Interviewer: The target is an HPr domain-containing protein, or possibly one domain of it. How does a nanobody grip a mostly helical surface that mixes greasy side chains with polar and charged ones?

Target: MKRYPICLNSIDEVTAFVKAVSQYDCDMDLCKGSAVIDAKSFLGILTICPDNDLELIIHDNDHKEILDSLSSFLHDQKTA

Starting nanobody: QVQLVESGGGSAQPGGSLRLSCAVSGSTSNIVLYGWFRQAPGKQRELVARILKFNGQTNYADSVKGRFTISRDNGWNTVYLQSNSLKPEDSAVYYCNVITYYPEVPRNNSYWGQGTQVTVSS

Backbone model:
């Protein structure tokens, strides 16, 4: 439901991001416009990166811990 | 451990063409991405073209779209850059690059060739 803006602009960032999201069992997607790809798929992410306008979708109602672990990738962190 | 050797650089007239080659050898099974970069004197190195191994998707810098084409042989032993309609601003050292990825770590490694000079006369 909620979309979290993120930036992935290097292969190192993509690798670190995949490592972070893969620690959790819930489904997550990255969106670029109409494209939707598995956030845990390194190869899938390469098809849409680098990009400053990616959005993360976390398919879990209680995902605050996940967001906290991903804070370094978030584009807009007003409350952090 | 991947070894990359560029060739095909040289001098060209404006509007001319050059075909760059990159011989790829060594431990190549984990390569996910092949690319060409260039660096002109006093400038930062920039991506020119890249190709994903698993689906063949390509991406190009805006400055070369429609003029340059990245390609490869069937076995991914050689990657090419066909550089058409050359301009003086295309003068640079061109580098071949590959990225390997090991999902179980996870880790990526970046490998670079020695570079090949392209000079387009003004």
């Amino acid at each position: 439901m909620k979309r979290y803006p993120i930036c992935l602009n290097s292969i190192d960032e993509v690798t670190a991001f995949v490592k972070a999201v893969s620690q959790y069992d819930c489904d997550m997607d990255l969106c670029k416009g109409s494209a939707v790809i598995d956030a845990k798929s390194f190869l899938g992410i390469l098809t849409i990166c680098p990009d400053n306008d990616l959005e993360l979708i976390i398919h879990d109602n209680d995902h605050k811990e996940i967001l906290d672990s991903l804070s370094s990738f978030l584009h807009d962190q007003k409350t952090a | 451990q991947v070894q990359l050797v560029e060739s095909g650089g040289g001098s060209a007239q404006p509007g001319g063409s050059l075909r760059l080659s990159c011989a790829v050898s060594g431990s190549t099974s984990n390569i996910v991405l092949y690319g060409w970069f260039r660096q002109a004197p006093g400038k930062q190195r920039e991506l020119v073209a890249r190709i994903l191994k698993f689906n063949g998707q390509t991406n190009y810098a805006d400055s070369v779209k429609g003029r340059f084409t990245i390609s490869r042989d069937n076995g991914w032993n050689t990657v090419y850059l066909q550089s058409n309609s050359l301009k003086p601003e295309d003068s640079a050292v061109y580098y071949c690059n590959v990225i390997t990825y090991y999902p179980e770590v996870p880790r990526n490694n970046s490998y670079w060739g020695q570079g090949t000079q392209v000079t387009v006369s003004s």

Designer: It has to cover the greasy parts while finding partners for any polar groups it buries. The structures and effects here all come from computation, and no experiment has confirmed them. Numbering runs sequentially along each chain, with no antibody scheme.

Interviewer: In the binder's CDR3, N108 touches target I11 and hydrogen-bonds to D12 and T15. What does N108→E do?

Designer: The predicted effect is strongly negative, and the mutant finds no reliable binding position. Glutamate cannot donate hydrogen bonds as the amide does, and its charge probably repels D12.

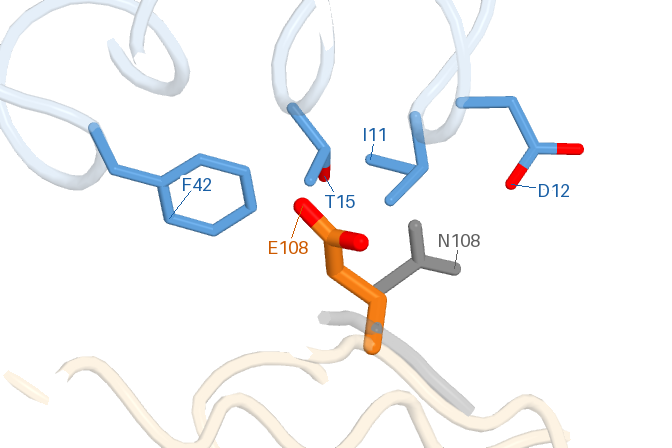
N108→E overlaid on the earlier pose near target I11, D12 and T15, with the old side chain gray, the new orange and the target's residues blue. Each close-up shows one of several predicted models, with close polar atoms joined by dashes; the text follows the consensus of the predictions, so the two can differ.

Interviewer: Binder L52, in CDR2, rests against target L46 and T47. And L52→E?

Designer: A large negative effect is predicted, with no convincing complex. Burying a carboxylate against that largely nonpolar patch would likely cost too much in lost hydration.

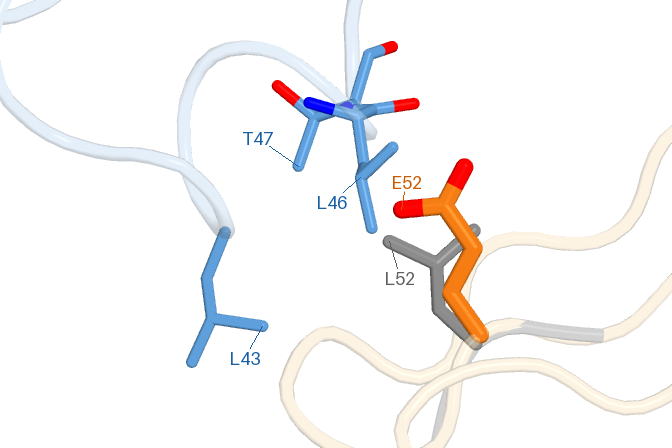
L52→E overlaid on the earlier pose beside target L46 and T47.

Interviewer: What about N108→S, replacing the amide that meets target I11, D12 and T15?

Designer: The predicted effect is positive, making this the incumbent. Serine keeps the hydrogen bond to T15 but gives up I11 and D12, and binder P106 loses touch with T15. A small hydroxyl may simply fit more comfortably.

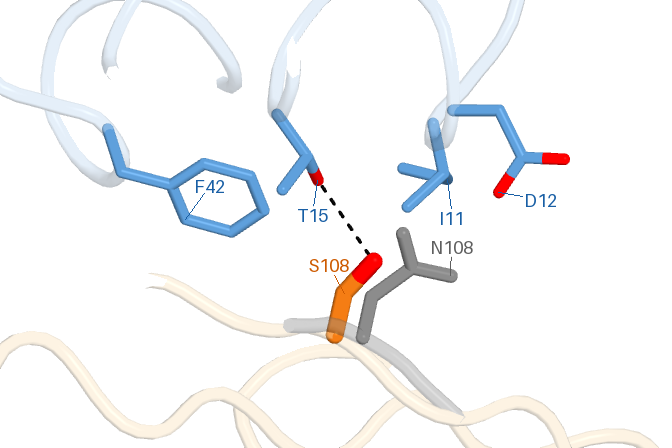
N108→S with target I11, D12 and T15.

Interviewer: In CDR1, binder V32 touches target L43. How does V32→F fare?

Designer: Its predicted effect is sharply negative, and the docking becomes uncertain. Both residues are hydrophobic, so the ring's bulk is the likely trouble.

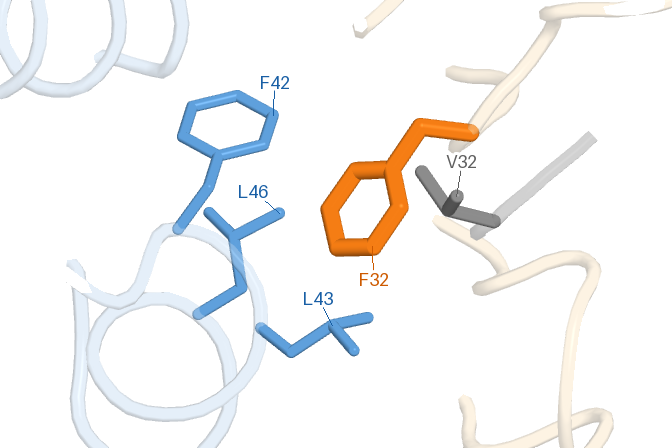
V32→F with target F42, L43 and L46.

Interviewer: Binder N55, in CDR2, only grazes target T47. What comes of N55→H?

Designer: The prediction is negative. Histidine settles against T47, but neighboring binder F54 loses its hold on target L43 and T47. The new contact seems to displace a more valuable one.

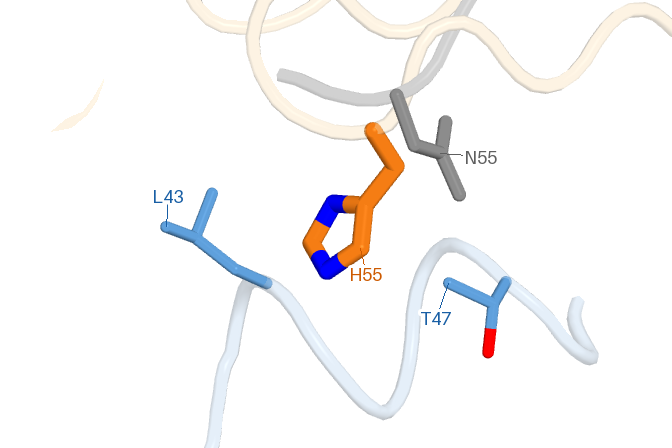
N55→H with target L43 and T47.

Interviewer: Take L52→I/T100→E. Binder L52 covers target L46 and T47, while T100, in CDR3, makes no lasting contact.

Designer: Together they have a positive predicted effect, and both enter the incumbent alongside S108. I52 covers the same residues, and E100 still has no stable partner on the target. The contacts don't explain the gain, and neither swap can be credited alone.

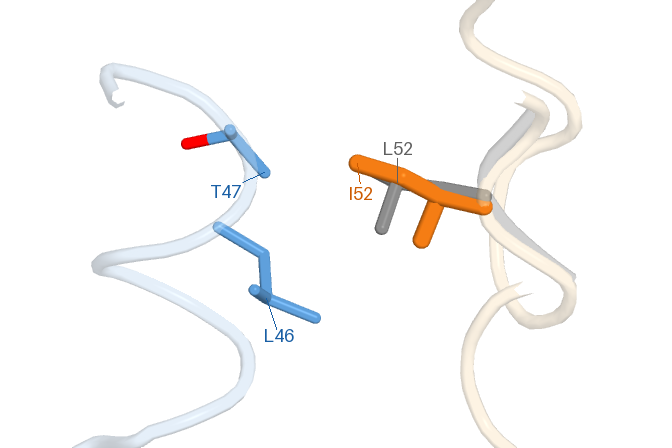
L52→I with target L46 and T47.

Interviewer: Binder L33, in CDR1, lies against target I11. What happens with L33→Y?

Designer: The effect is predicted to be heavily negative. Tyrosine still reaches I11, so the contacts offer little explanation, though its large, rigid ring may crowd the surroundings.

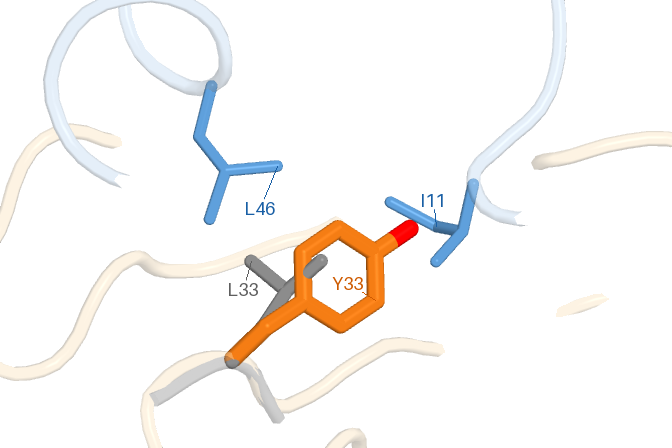
L33→Y with target I11 and L46.

Interviewer: And R50→F/Y101→W? Binder R50, in CDR2, hydrogen-bonds to the backbone of target L46 and C49, and Y101, in CDR3, touches target F42.

Designer: That pair has a strongly negative predicted effect and yields no trustworthy complex. Phenylalanine cannot supply arginine's hydrogen bonds, and tryptophan may be too large, but this mutant cannot apportion the blame.

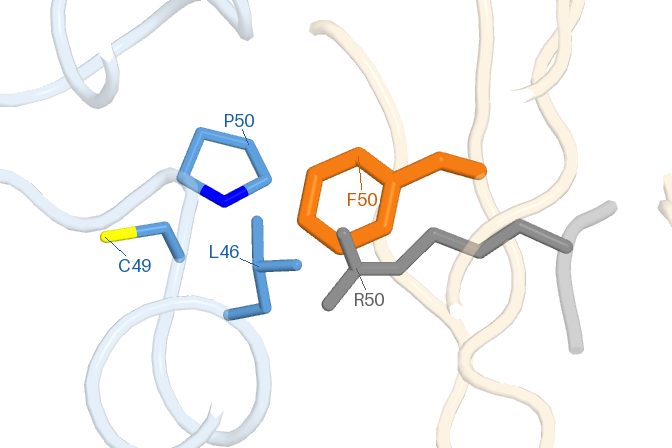
R50→F with target L46, C49 and P50.

Interviewer: Binder S108 now sits against target T15 and hydrogen-bonds to it. What does S108→G give?

Designer: A steeply negative prediction, without a settled binding mode. Glycine removes the hydroxyl and may loosen the loop, so smallness alone appears insufficient.

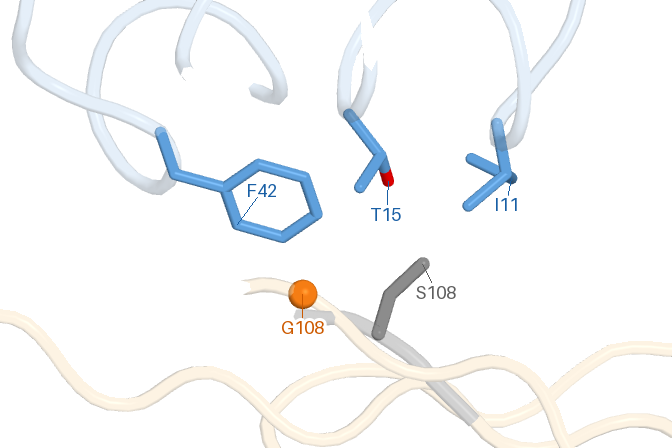
S108→G with target I11, T15 and F42.

Interviewer: Back at binder N55, which brushes target T47, how does N55→D do?

Designer: Here the predicted effect is strongly negative, although aspartate brushes T47 just as lightly. Contacts don't account for it; perhaps the charge is unwelcome, or the loop's shape depends on asparagine.

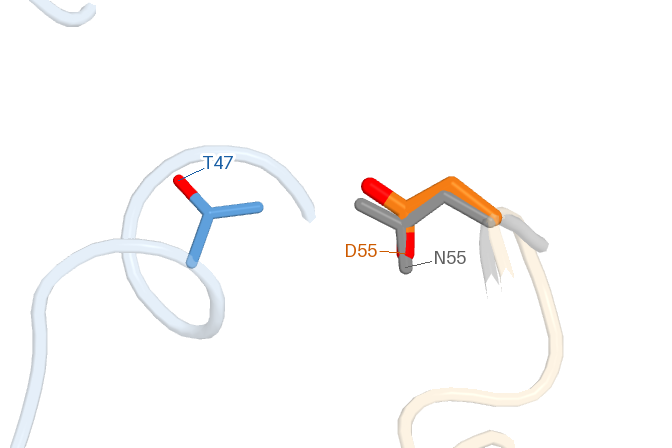
N55→D with target T47.

Interviewer: Consider Q57→A/P106→Q. Binder Q57, in CDR2, leans on target T47 and hydrogen-bonds to its backbone, while P106, in CDR3, touches target K19.

Designer: The combined effect is predicted to be negative. A57 loses steady contact, whereas Q106 retains K19 and adds a hydrogen bond to target S22. The loss at T47 may outweigh that addition, but the swaps aren't separated.

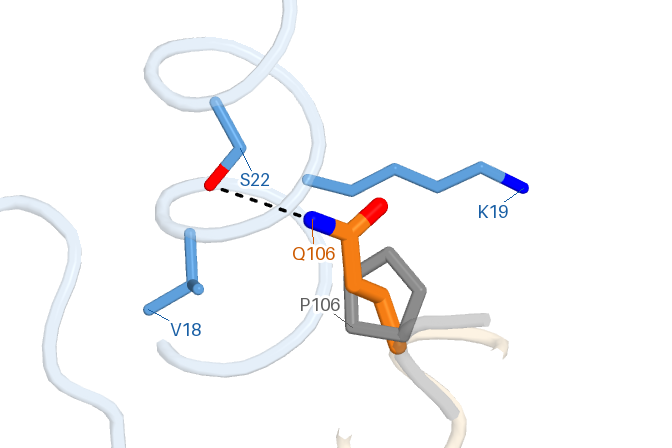
P106→Q with target V18, K19 and S22.

Interviewer: What of L33→V, at the binder leucine that meets target I11?

Designer: It comes out negative in the prediction. Valine loses I11 and only skims target L46. Taken with tyrosine, that suggests leucine has the right reach without excess bulk.

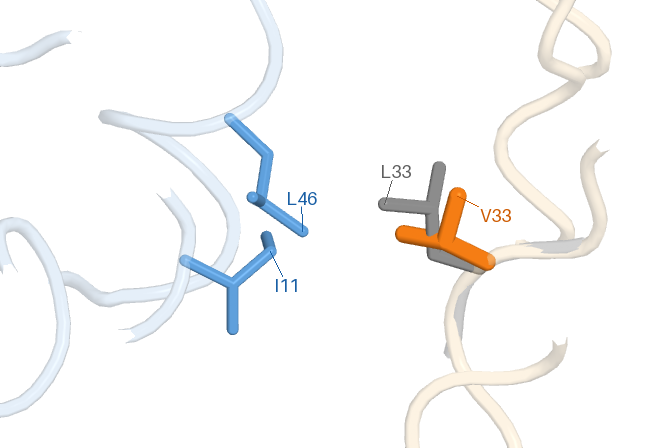
L33→V with target I11 and L46.

Interviewer: And R50→V, where the binder's arginine bonds to the backbone of target L46 and C49?

Designer: The predicted effect is severely negative, leaving no dependable docking. This time the swap stands alone, which supports reading those hydrogen bonds as an anchor that a nonpolar side chain cannot replace.

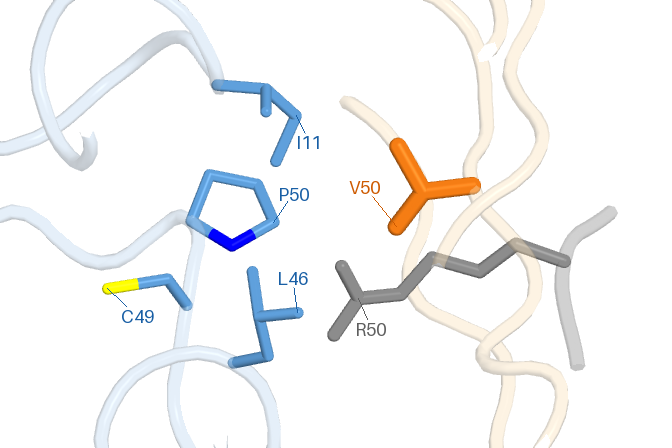
R50→V with target L46, C49 and P50.

Interviewer: Binder F54 spans target L43 and T47. How does F54→I compare?

Designer: A negative effect is predicted. Isoleucine loses T47 and hardly reaches L43, so the ring's breadth probably matters as well as its greasiness.

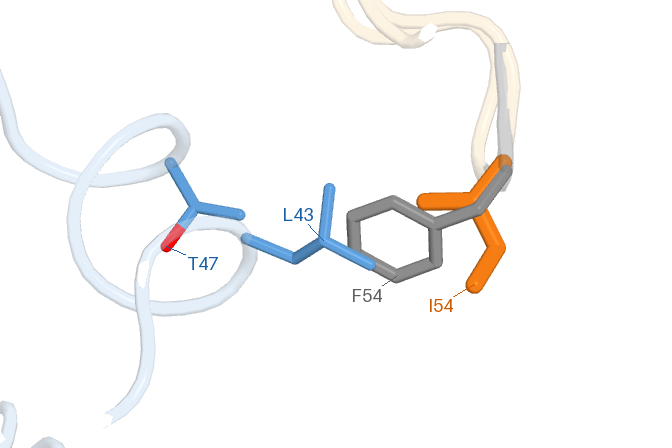
F54→I with target L43 and T47.

Interviewer: Binder P106 rests on target K19. What follows from P106→W?

Designer: The predicted effect is positive, and W106 joins S108, I52 and E100 in the incumbent. Tryptophan lies across target V18, K19 and S22 and hydrogen-bonds to S22. Its broad indole plausibly covers helix surface that proline leaves exposed, while offering an NH donor.

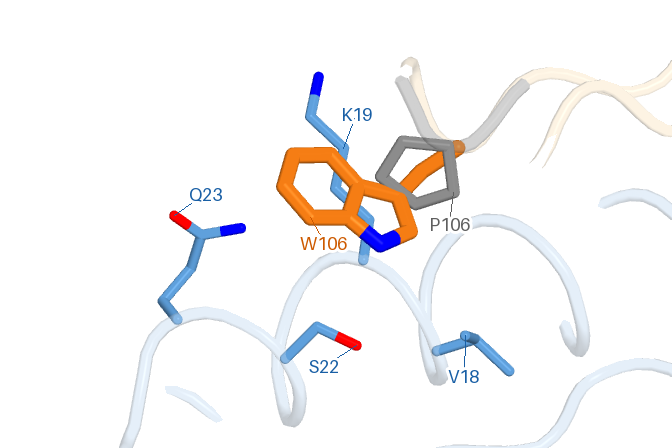
P106→W with target V18, K19 and S22.

Interviewer: What about S108→F, at the binder serine bonded to target T15?

Designer: For that mutant the prediction is strongly negative, and no credible complex emerges. The ring has no hydrogen-bonding group for T15 and is probably too bulky.

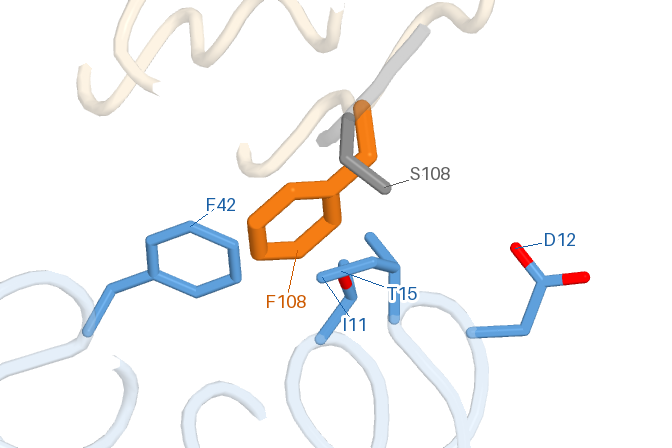
S108→F overlaid on the earlier pose near target I11, D12 and T15.

Interviewer: And S108→R, again replacing the binder's hydroxyl at target T15?

Designer: Its predicted effect is negative. Arginine touches target I11 and T15 and forms a salt bridge with D12, but the T15 hydrogen bond goes. Across this position's variants, a compact, neutral partner for T15 seems to count for more than additional contacts.

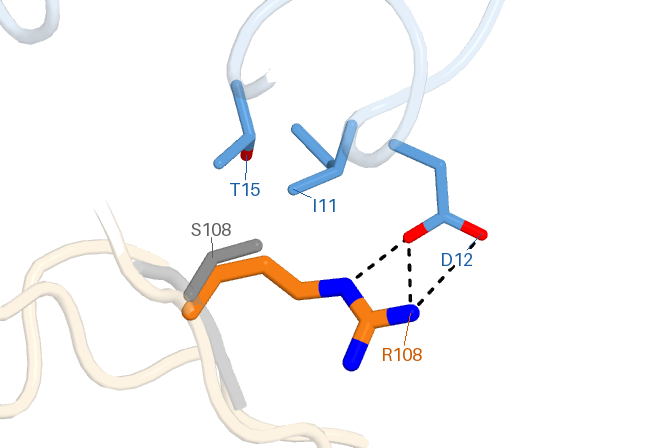
S108→R with target I11, D12 and T15.

Interviewer: Binder Y101 sits against target F42. What does Y101→F do?

Designer: The effect is negative in the prediction, even though phenylalanine keeps the F42 contact. The hydroxyl apparently contributes something the contacts don't reveal.

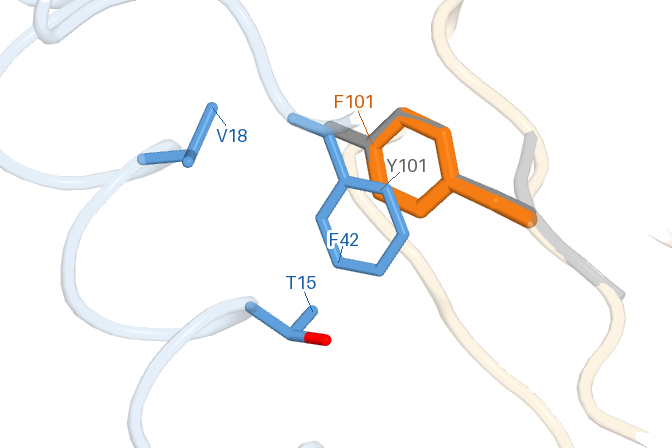
Y101→F with target T15, V18 and F42.

Interviewer: Which design comes out best overall?

Designer: The one carrying L52→I/T100→E/P106→W/N108→S. Relative to the start, the predicted effect is strongly positive, though confidence in the modelled interface is only moderate.

Final nanobody: QVQLVESGGGSAQPGGSLRLSCAVSGSTSNIVLYGWFRQAPGKQRELVARIIKFNGQTNYADSVKGRFTISRDNGWNTVYLQSNSLKPEDSAVYYCNVIEYYPEVWRSNSYWGQGTQVTVSS

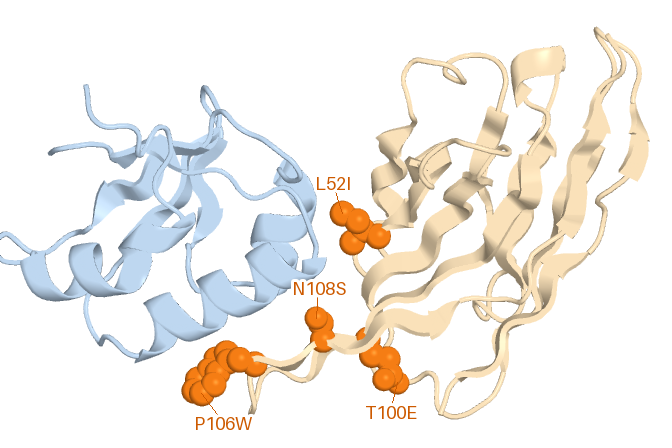
The whole final complex, with the target pale blue, the binder pale orange and side chains that differ from the start as orange spheres.

Interviewer: So what does this target want from a binder?

Designer: The predictions favor closely fitted nonpolar cover for target L43, L46 and T47, supplied by a small V32, an aliphatic residue at 52 and an aromatic F54. They favor R50 bonding to the target's backbone at L46 and C49. Binder Q57 does the same at T47, though its value isn't isolated.

On the other helix, they favor a broad tryptophan at binder 106 over target V18, K19 and S22, and a small serine at 108 bonded to T15. Leucine is preferred at 33, near target I11, which binder I99 also touches, and tyrosine at 101 against target F42.

They disfavor acidic side chains at binder 52, 55 and 108, rings at 32, 33 and 108, and trimming 33, 50, 54 or 108 further. An added contact can also be a poor trade when it costs an existing one, as histidine at 55 and arginine at 108 suggest.